Side-chain swaps in a nanobody against an SRPBCC domain-containing protein

The site on this SRPBCC domain-containing protein mixes two kinds of chemistry. Its strands, helices and loops present methionines, phenylalanines and prolines, with glutamates and glutamines among them. A binder has to cover nonpolar surface without stranding polar groups that would otherwise bond to water. The structures here are computed, and every change in binding is a prediction rather than a measurement.

The target sequence is: MTETPFTTAMTDNGDGNVTFVREFDAPREAVFAAYTDADQLANFFAPEGLTVPRESVTVEPEKGGRFELTMVMGEMEIPFAGAFLAIEEPERLAFHVPGEAMEQEITLTDLGGGRCRLTLHQTNVPEQFRGPHAHAGFDSSFSLLARHLAG

The starting nanobody is: QVQLQESGGGSVQAGGSLKLSCAASGRIFLLIEMGWFRQAPGQDREFVATITYGGKTKYADSVKGRFTISRDNAKNTGYLQMNSLKPEDTAVYYCAAIEAGLHYIPLEYQYWGQGTQVTVSS

Numbering runs sequentially along each chain, with no antibody scheme. At the outset, the binder's CDR1 meets target Met76, Ile78, Pro79, Asn124, Pro126 and Phe129, while CDR2 touches target Glu75 and Pro79. CDR3 reaches from target Phe45 and Leu50 to the helix carrying His133 and Phe138. Each design is built on and compared with the template, meaning the best design so far.

As long as I32N and H103N are included, the binder is predicted to underperform the template. In CDR1, Ile32 lies against target Met76. In CDR3, His103 hydrogen-bonds to the backbone of target Phe45 and packs against Phe45, Pro47, Gly137 and Phe138. The variant has no reliable pose. Asparagine offers less surface at both places, a plausible cost that cannot be assigned to either swap alone.

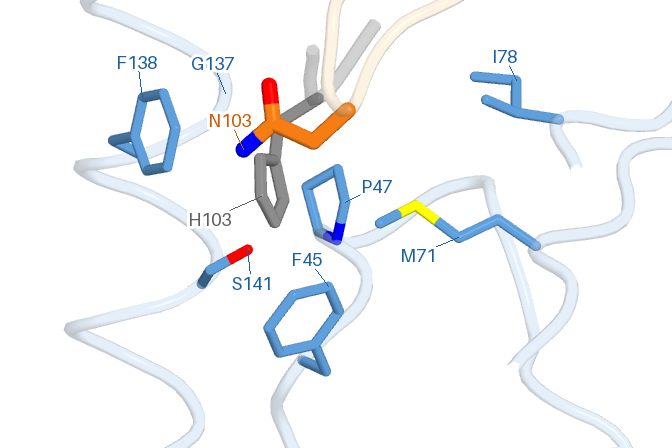
H103N near target Phe45, Pro47 and Phe138, with the old side chain gray, the new one orange and target residues blue. In every panel, a dashed line is a polar contact in that particular model; the discussion ignores those that don't recur across predictions.

There is reason to expect that L30T with G101L makes binding stronger. In CDR3, Gly101 only grazes target Phe129, whereas leucine packs against both Phe129 and Met102. In CDR1, Thr30 keeps target Pro79 but gives up Ile78. Binder Arg27 gains a salt bridge to target Glu100, and binder Phe29 reaches target Glu100 and Pro126, while binder Glu99 loses its hydrogen bond to target Gln128. Added nonpolar coverage may explain the gain, though the swaps are not separated. Both enter the template.

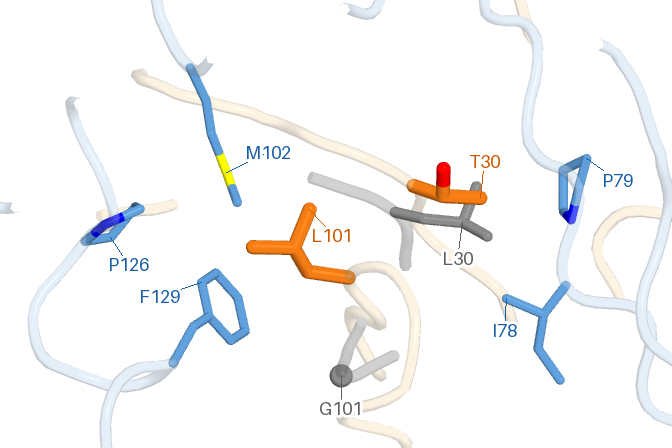
G101L and L30T with target Ile78, Pro79, Met102 and Phe129.

The entry for R27F with F29M is a large predicted regression from the template. Arg27 supplies the salt bridge to target Glu100 and a hydrogen bond to the Asn124 backbone, and a phenylalanine side chain can make neither. Phe29 covers target Glu100, Met102, Pro126 and Phe129. With both CDR1 residues replaced, no dependable pose emerges.

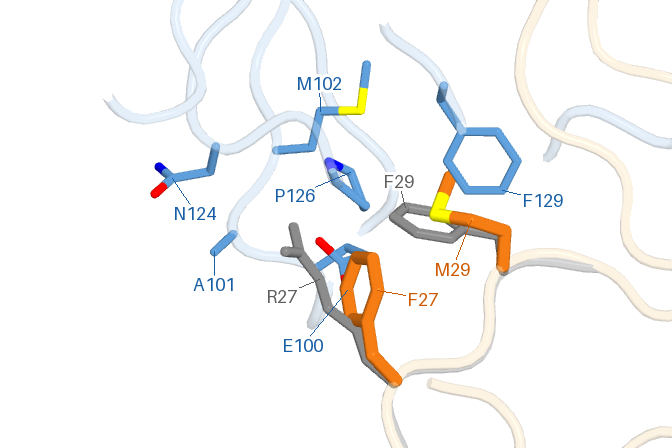
F29M and R27F, laid onto the earlier design's pose, near target Glu100, Asn124, Pro126 and Phe129.

For R27N with Y53L, the predicted affinity flag points down. The shorter Asn27 loses arginine's hold on target Glu100, Asn124 and Pro126 and merely brushes Gln128. In CDR2, Leu53 rests on target Pro79 as tyrosine does, and binder Glu99 recovers its bond to target Gln128. Lost reach at position 27 is the more visible cost, although Leu53 may contribute.

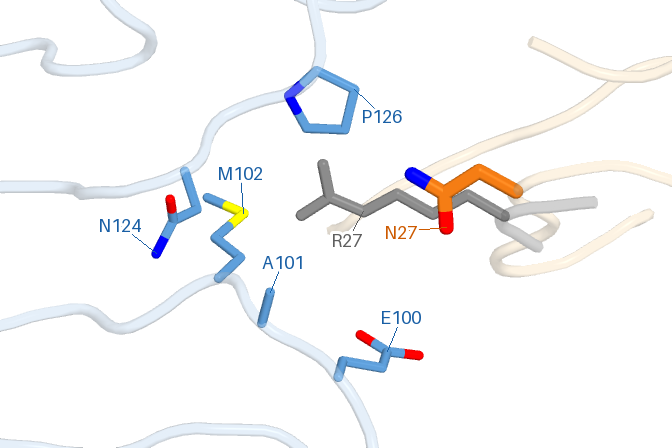
R27N beside target Glu100, Asn124 and Pro126.

With F29I and E33D, modelled binding holds about steady. Ile29 keeps only target Glu100 from the patch that phenylalanine covers, and position 33 hardly reaches target Met76 with either acid. Elsewhere, binder Glu99 bonds to target Gln128 and binder Leu102 picks up target Phe45, which may compensate. The ring at 29 appears dispensable in this pairing, but the template stays as it is.

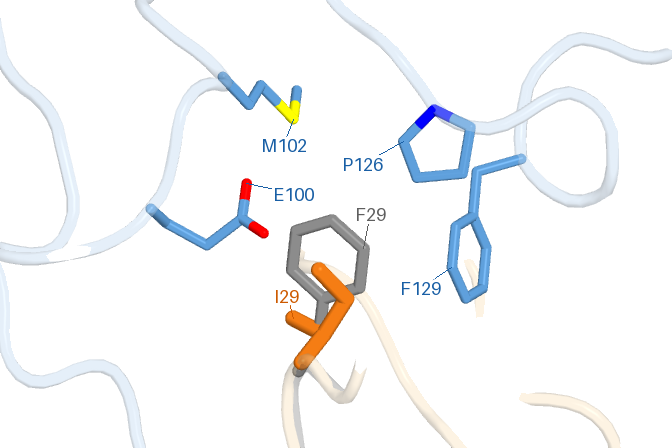
F29I with target Glu100, Met102, Pro126 and Phe129.

Swapped into the template, G54K and Y111E are predicted to impair binding. Gly54 in CDR2 scarcely meets target Glu77, while lysine packs against it and forms a salt bridge. In CDR3, Glu111 loses tyrosine's faint contact with target Gln128. The contacts alone do not explain the decline. An exposed salt bridge may repay little, and either swap could disturb its own loop.

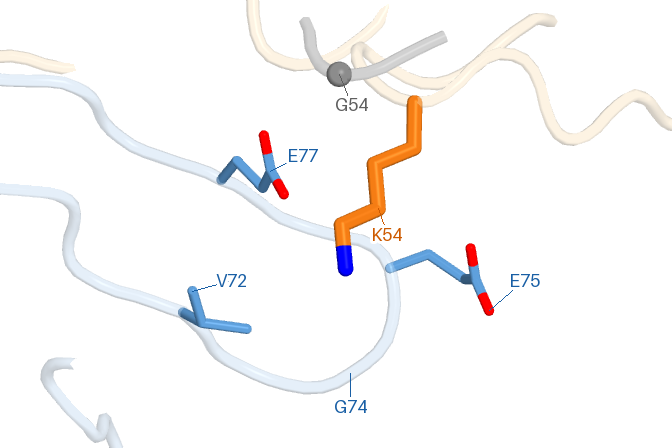
G54K near target Glu75 and Glu77.

As long as A100V is included, the binder is expected to fall behind the template. This CDR3 alanine just skims target Ile78, and valine packs against it, so the contacts give no reason for the loss. Possibly a side chain that branches so near the backbone strains the loop.

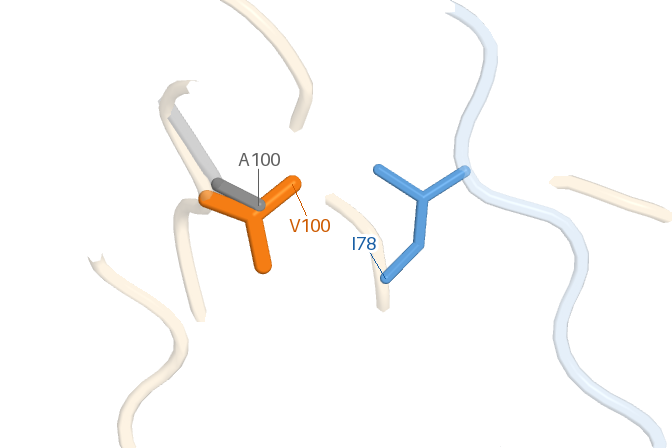
A100V beside target Ile78.

There is reason to expect that Y53P with Y111F makes binding much weaker. Position 53 moves from target Pro79 to Met76, and Phe111 settles against target Gln128. Binder Arg27 loses target Pro126 and the Asn124 backbone, and binder Thr30 leaves target Pro79. New contacts, from binder Leu101 to target Pro126 and binder Tyr104 to target Gln122, do not make up for this. Proline may reshape CDR2 and shift the whole binder.

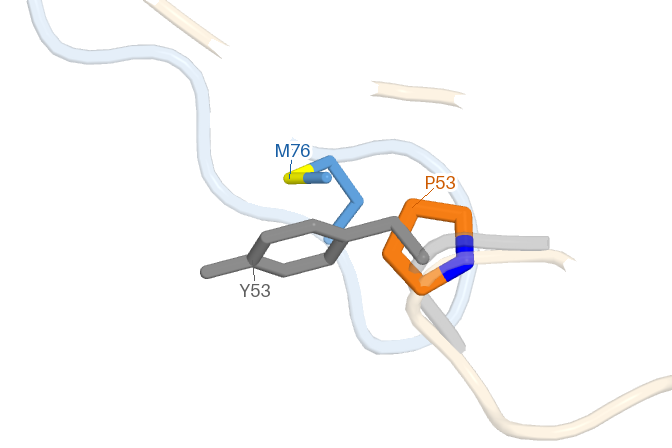
Y53P near target Met76, with the old binder laid onto the new pose.

The entry for Y53H with G54D is a predicted step back from the template. His53 still lies on target Pro79, but Asp54 brings a negative charge close to target Glu77. Repulsion is plausible. However, the design with lysine here also declines, so the loop may simply prefer glycine, or the accompanying swaps may be responsible.

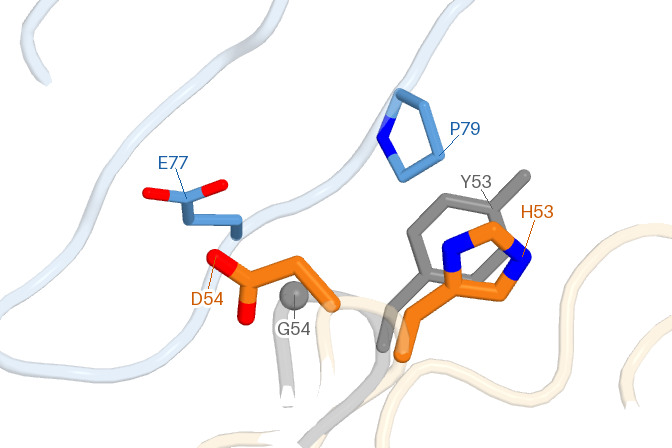
Y53H and G54D with target Glu77 and Pro79.

For I32D with Y104A, the affinity forecast is down. Asp32 touches target Met76 and Ile78 as isoleucine does, but places a charge against nonpolar side chains, probably at a cost in lost hydration. In CDR3, Ala104 keeps target Phe129 and trades His133 for Ala134. The salt bridge from binder Arg27 to target Glu100 also disappears. Either swap could account for the result.

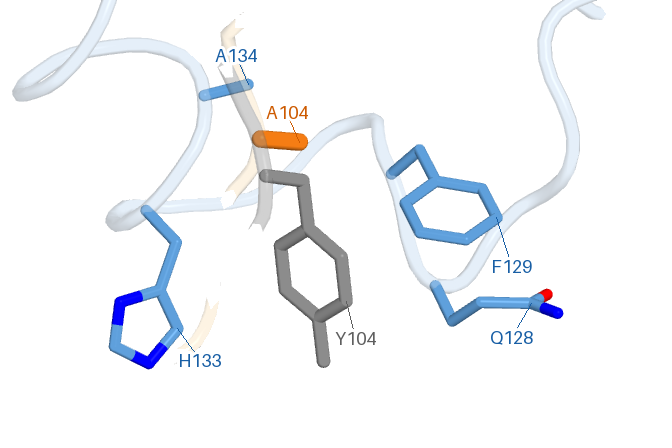
Y104A near target Phe129, His133 and Ala134.

With E99P, predicted binding weakens. Glu99 in CDR3 leans on target Phe129, whereas proline makes no lasting contact. Binder Phe29 loses target Glu100 and binder Ile105 loses target Leu50, although binder Leu101 gains target Pro126. Such scattered effects from one swap suggest that proline alters the course of the loop.

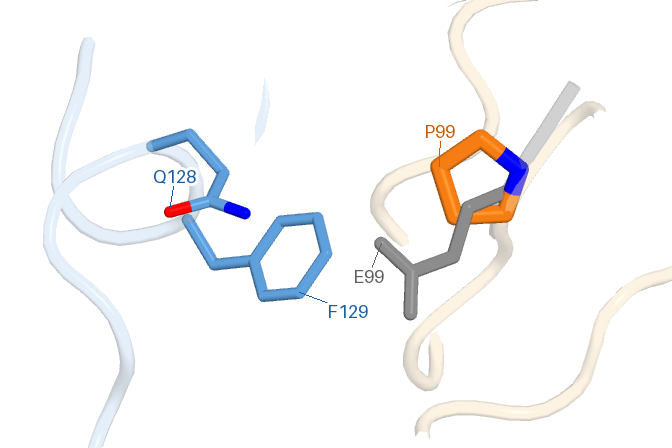
E99P beside target Gln128 and Phe129.

Swapped into the template, I32Y and Y104K severely impair modelled binding. Ile32 normally sits against target Met76 and Ile78, and Tyr104 against target Phe129 and His133. The variant finds no trustworthy pose. A bulky ring at 32 or a long cation at 104 might fit poorly, but there are no new contacts to judge from.

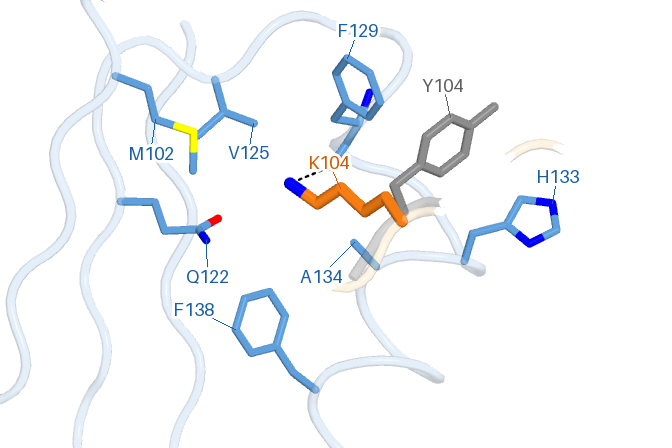
Y104K among target Phe129, His133, Ala134 and Phe138.

As long as F29N and L101V are included, the binder is predicted to fall far short of the template. Binder Phe29 and Leu101 both cover target Met102 and Phe129, and without them the pose is uncertain. Since isoleucine at 29 is tolerated, the trouble may be asparagine's polarity, valine's shorter reach, or the thinning of both sides of one nonpolar patch.

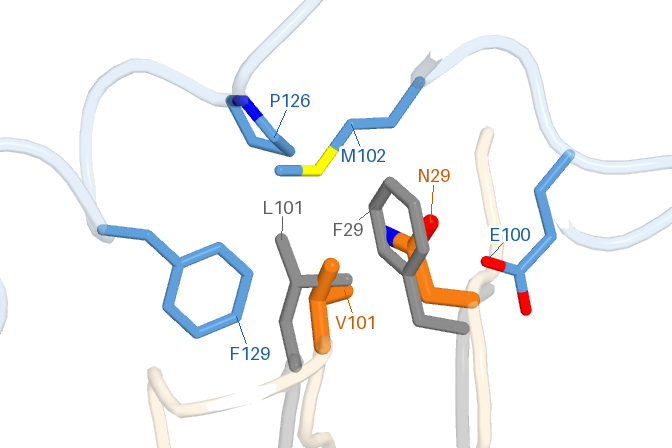
F29N and L101V with target Glu100, Met102, Pro126 and Phe129.

There is reason to expect that L102Q strengthens binding. In CDR3, Leu102 packs against target Phe80, Gln104 and Phe138. Glutamine gives up Phe138, keeps Phe80 and hydrogen-bonds to target Gln104. The likely benefit is that a polar group in largely nonpolar surroundings now has a partner, which leucine cannot provide. This swap acts alone, and it joins the template.

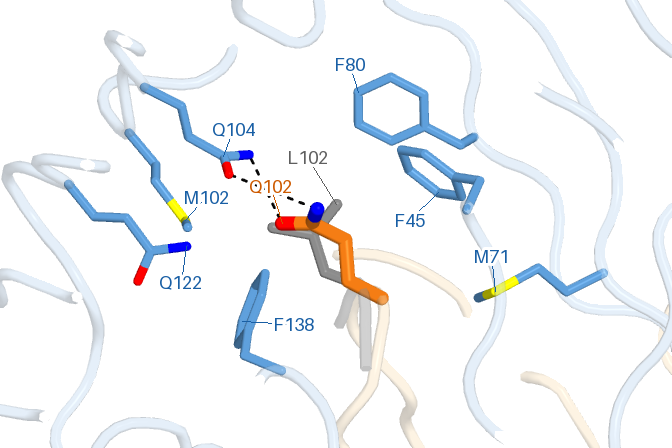
L102Q with target Phe80, Gln104 and Phe138.

The entry for Y104D with P106N is a predicted improvement on the template. Asp104 retains target Phe129 and His133, adds Ala134 and hydrogen-bonds to the Ala134 backbone. Pro106 has no stable contact, whereas Asn106 lies against target His133, and binder Leu107 now reaches target Met73. A short hydrogen-bond acceptor and a freer CDR3 backbone may together suit this helix. Both swaps are carried forward.

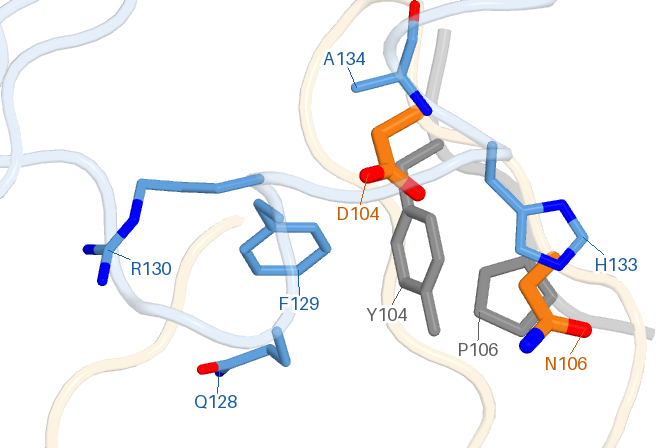
Y104D and P106N near target Phe129, Arg130, His133 and Ala134.

For Q102L with D104Y, the computed affinity flag points down. These reversions leave binder Asn106 in place. Leu102 touches target Phe45 and Phe80 but cannot bond to Gln104, and Tyr104 loses target His133 and the Ala134 backbone bond. Binder Arg27 pairs with target Glu100 again, without rescuing the design. The result supports the polar residues together, though it does not isolate Asp104.

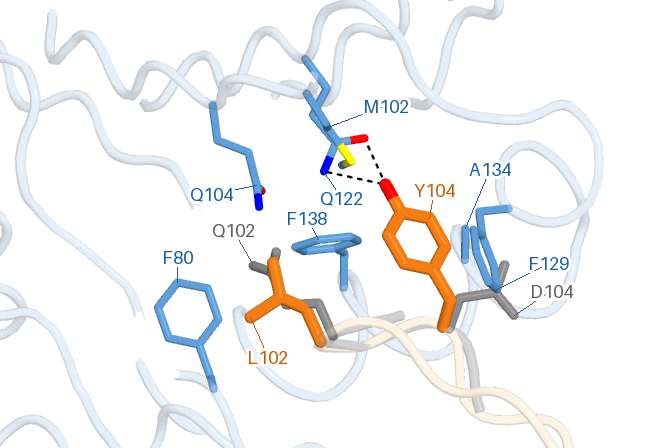
D104Y and Q102L with target Phe80, Gln104, Phe129 and Ala134.

With H103F and N106D, binding is predicted to weaken. Phe103 keeps histidine's packing partners and adds target Met71 and Ser141, but it cannot hydrogen-bond to the Phe45 backbone. Asp106 stays on target His133, while binder Asp104 loses its bond to target Ala134 and binder Ile105 leaves target Leu50. Wider packing apparently fails to repay the lost backbone bonds, and the two nearby aspartates may also repel each other.

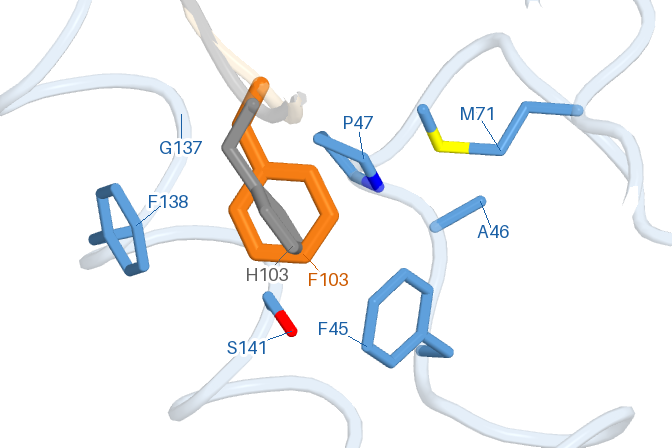
H103F among target Phe45, Pro47, Met71, Phe138 and Ser141.

Swapped into the template, L101F leaves predicted binding essentially unaltered. The ring keeps target Met102 and Phe129 and extends to Phe80 and Val97. Binder Phe29 gains target Met102, binder Gln102 gains target Phe45, and binder Glu99 bonds to target Gln128. Why these additions bring no benefit is unclear; leucine may already cover the useful surface. The template keeps Leu101.

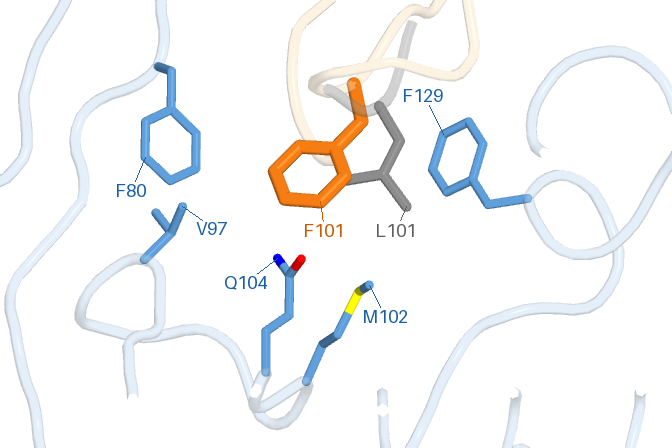
L101F with target Phe80, Val97, Met102 and Phe129.

The best design overall carries L30T, G101L, L102Q, Y104D and P106N. It is predicted to bind far better than the starting nanobody, and its modelled interface is confident.

Its sequence is: QVQLQESGGGSVQAGGSLKLSCAASGRIFTLIEMGWFRQAPGQDREFVATITYGGKTKYADSVKGRFTISRDNAKNTGYLQMNSLKPEDTAVYYCAAIEALQHDINLEYQYWGQGTQVTVSS

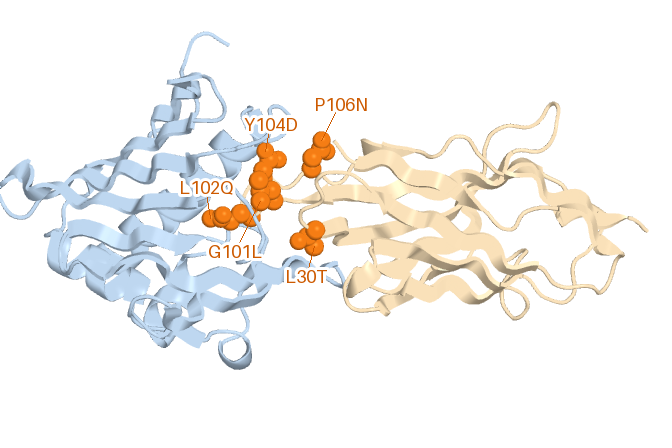
The final complex, with the target pale blue, the binder pale orange and side chains that differ from the start as orange spheres.

The predictions favor a CDR3 that combines nonpolar coverage with well-placed hydrogen bonds. Binder position 101 suits leucine or phenylalanine against target Met102 and Phe129. Position 102 prefers glutamine, which answers target Gln104 and is the clearest single gain. Histidine at 103 offers both packing and a bond to the target Phe45 backbone. Asp104 and Asn106, supported as a pair, lie along target His133 and Ala134.

Around that core, the predictions favor Arg27 reaching target Asn124 and Pro126, even though its salt bridge is absent from the best design. They also favor a hydrophobic residue at 29, Ile32 against target Met76 and Ile78, Tyr53 on target Pro79, and glycine at 54. Most of these preferences rest on paired swaps and remain tentative.

Proline at 99 and valine at 100 each lower predicted binding on their own. Paired swaps also argue against proline at 53, charge at 54, polar or bulky residues at 32, lysine at 104, and shrinking 29 and 101 together. On this target, extra contact alone is a poor guide, and the models favor side chains that give its polar groups a partner while keeping the nonpolar patches covered.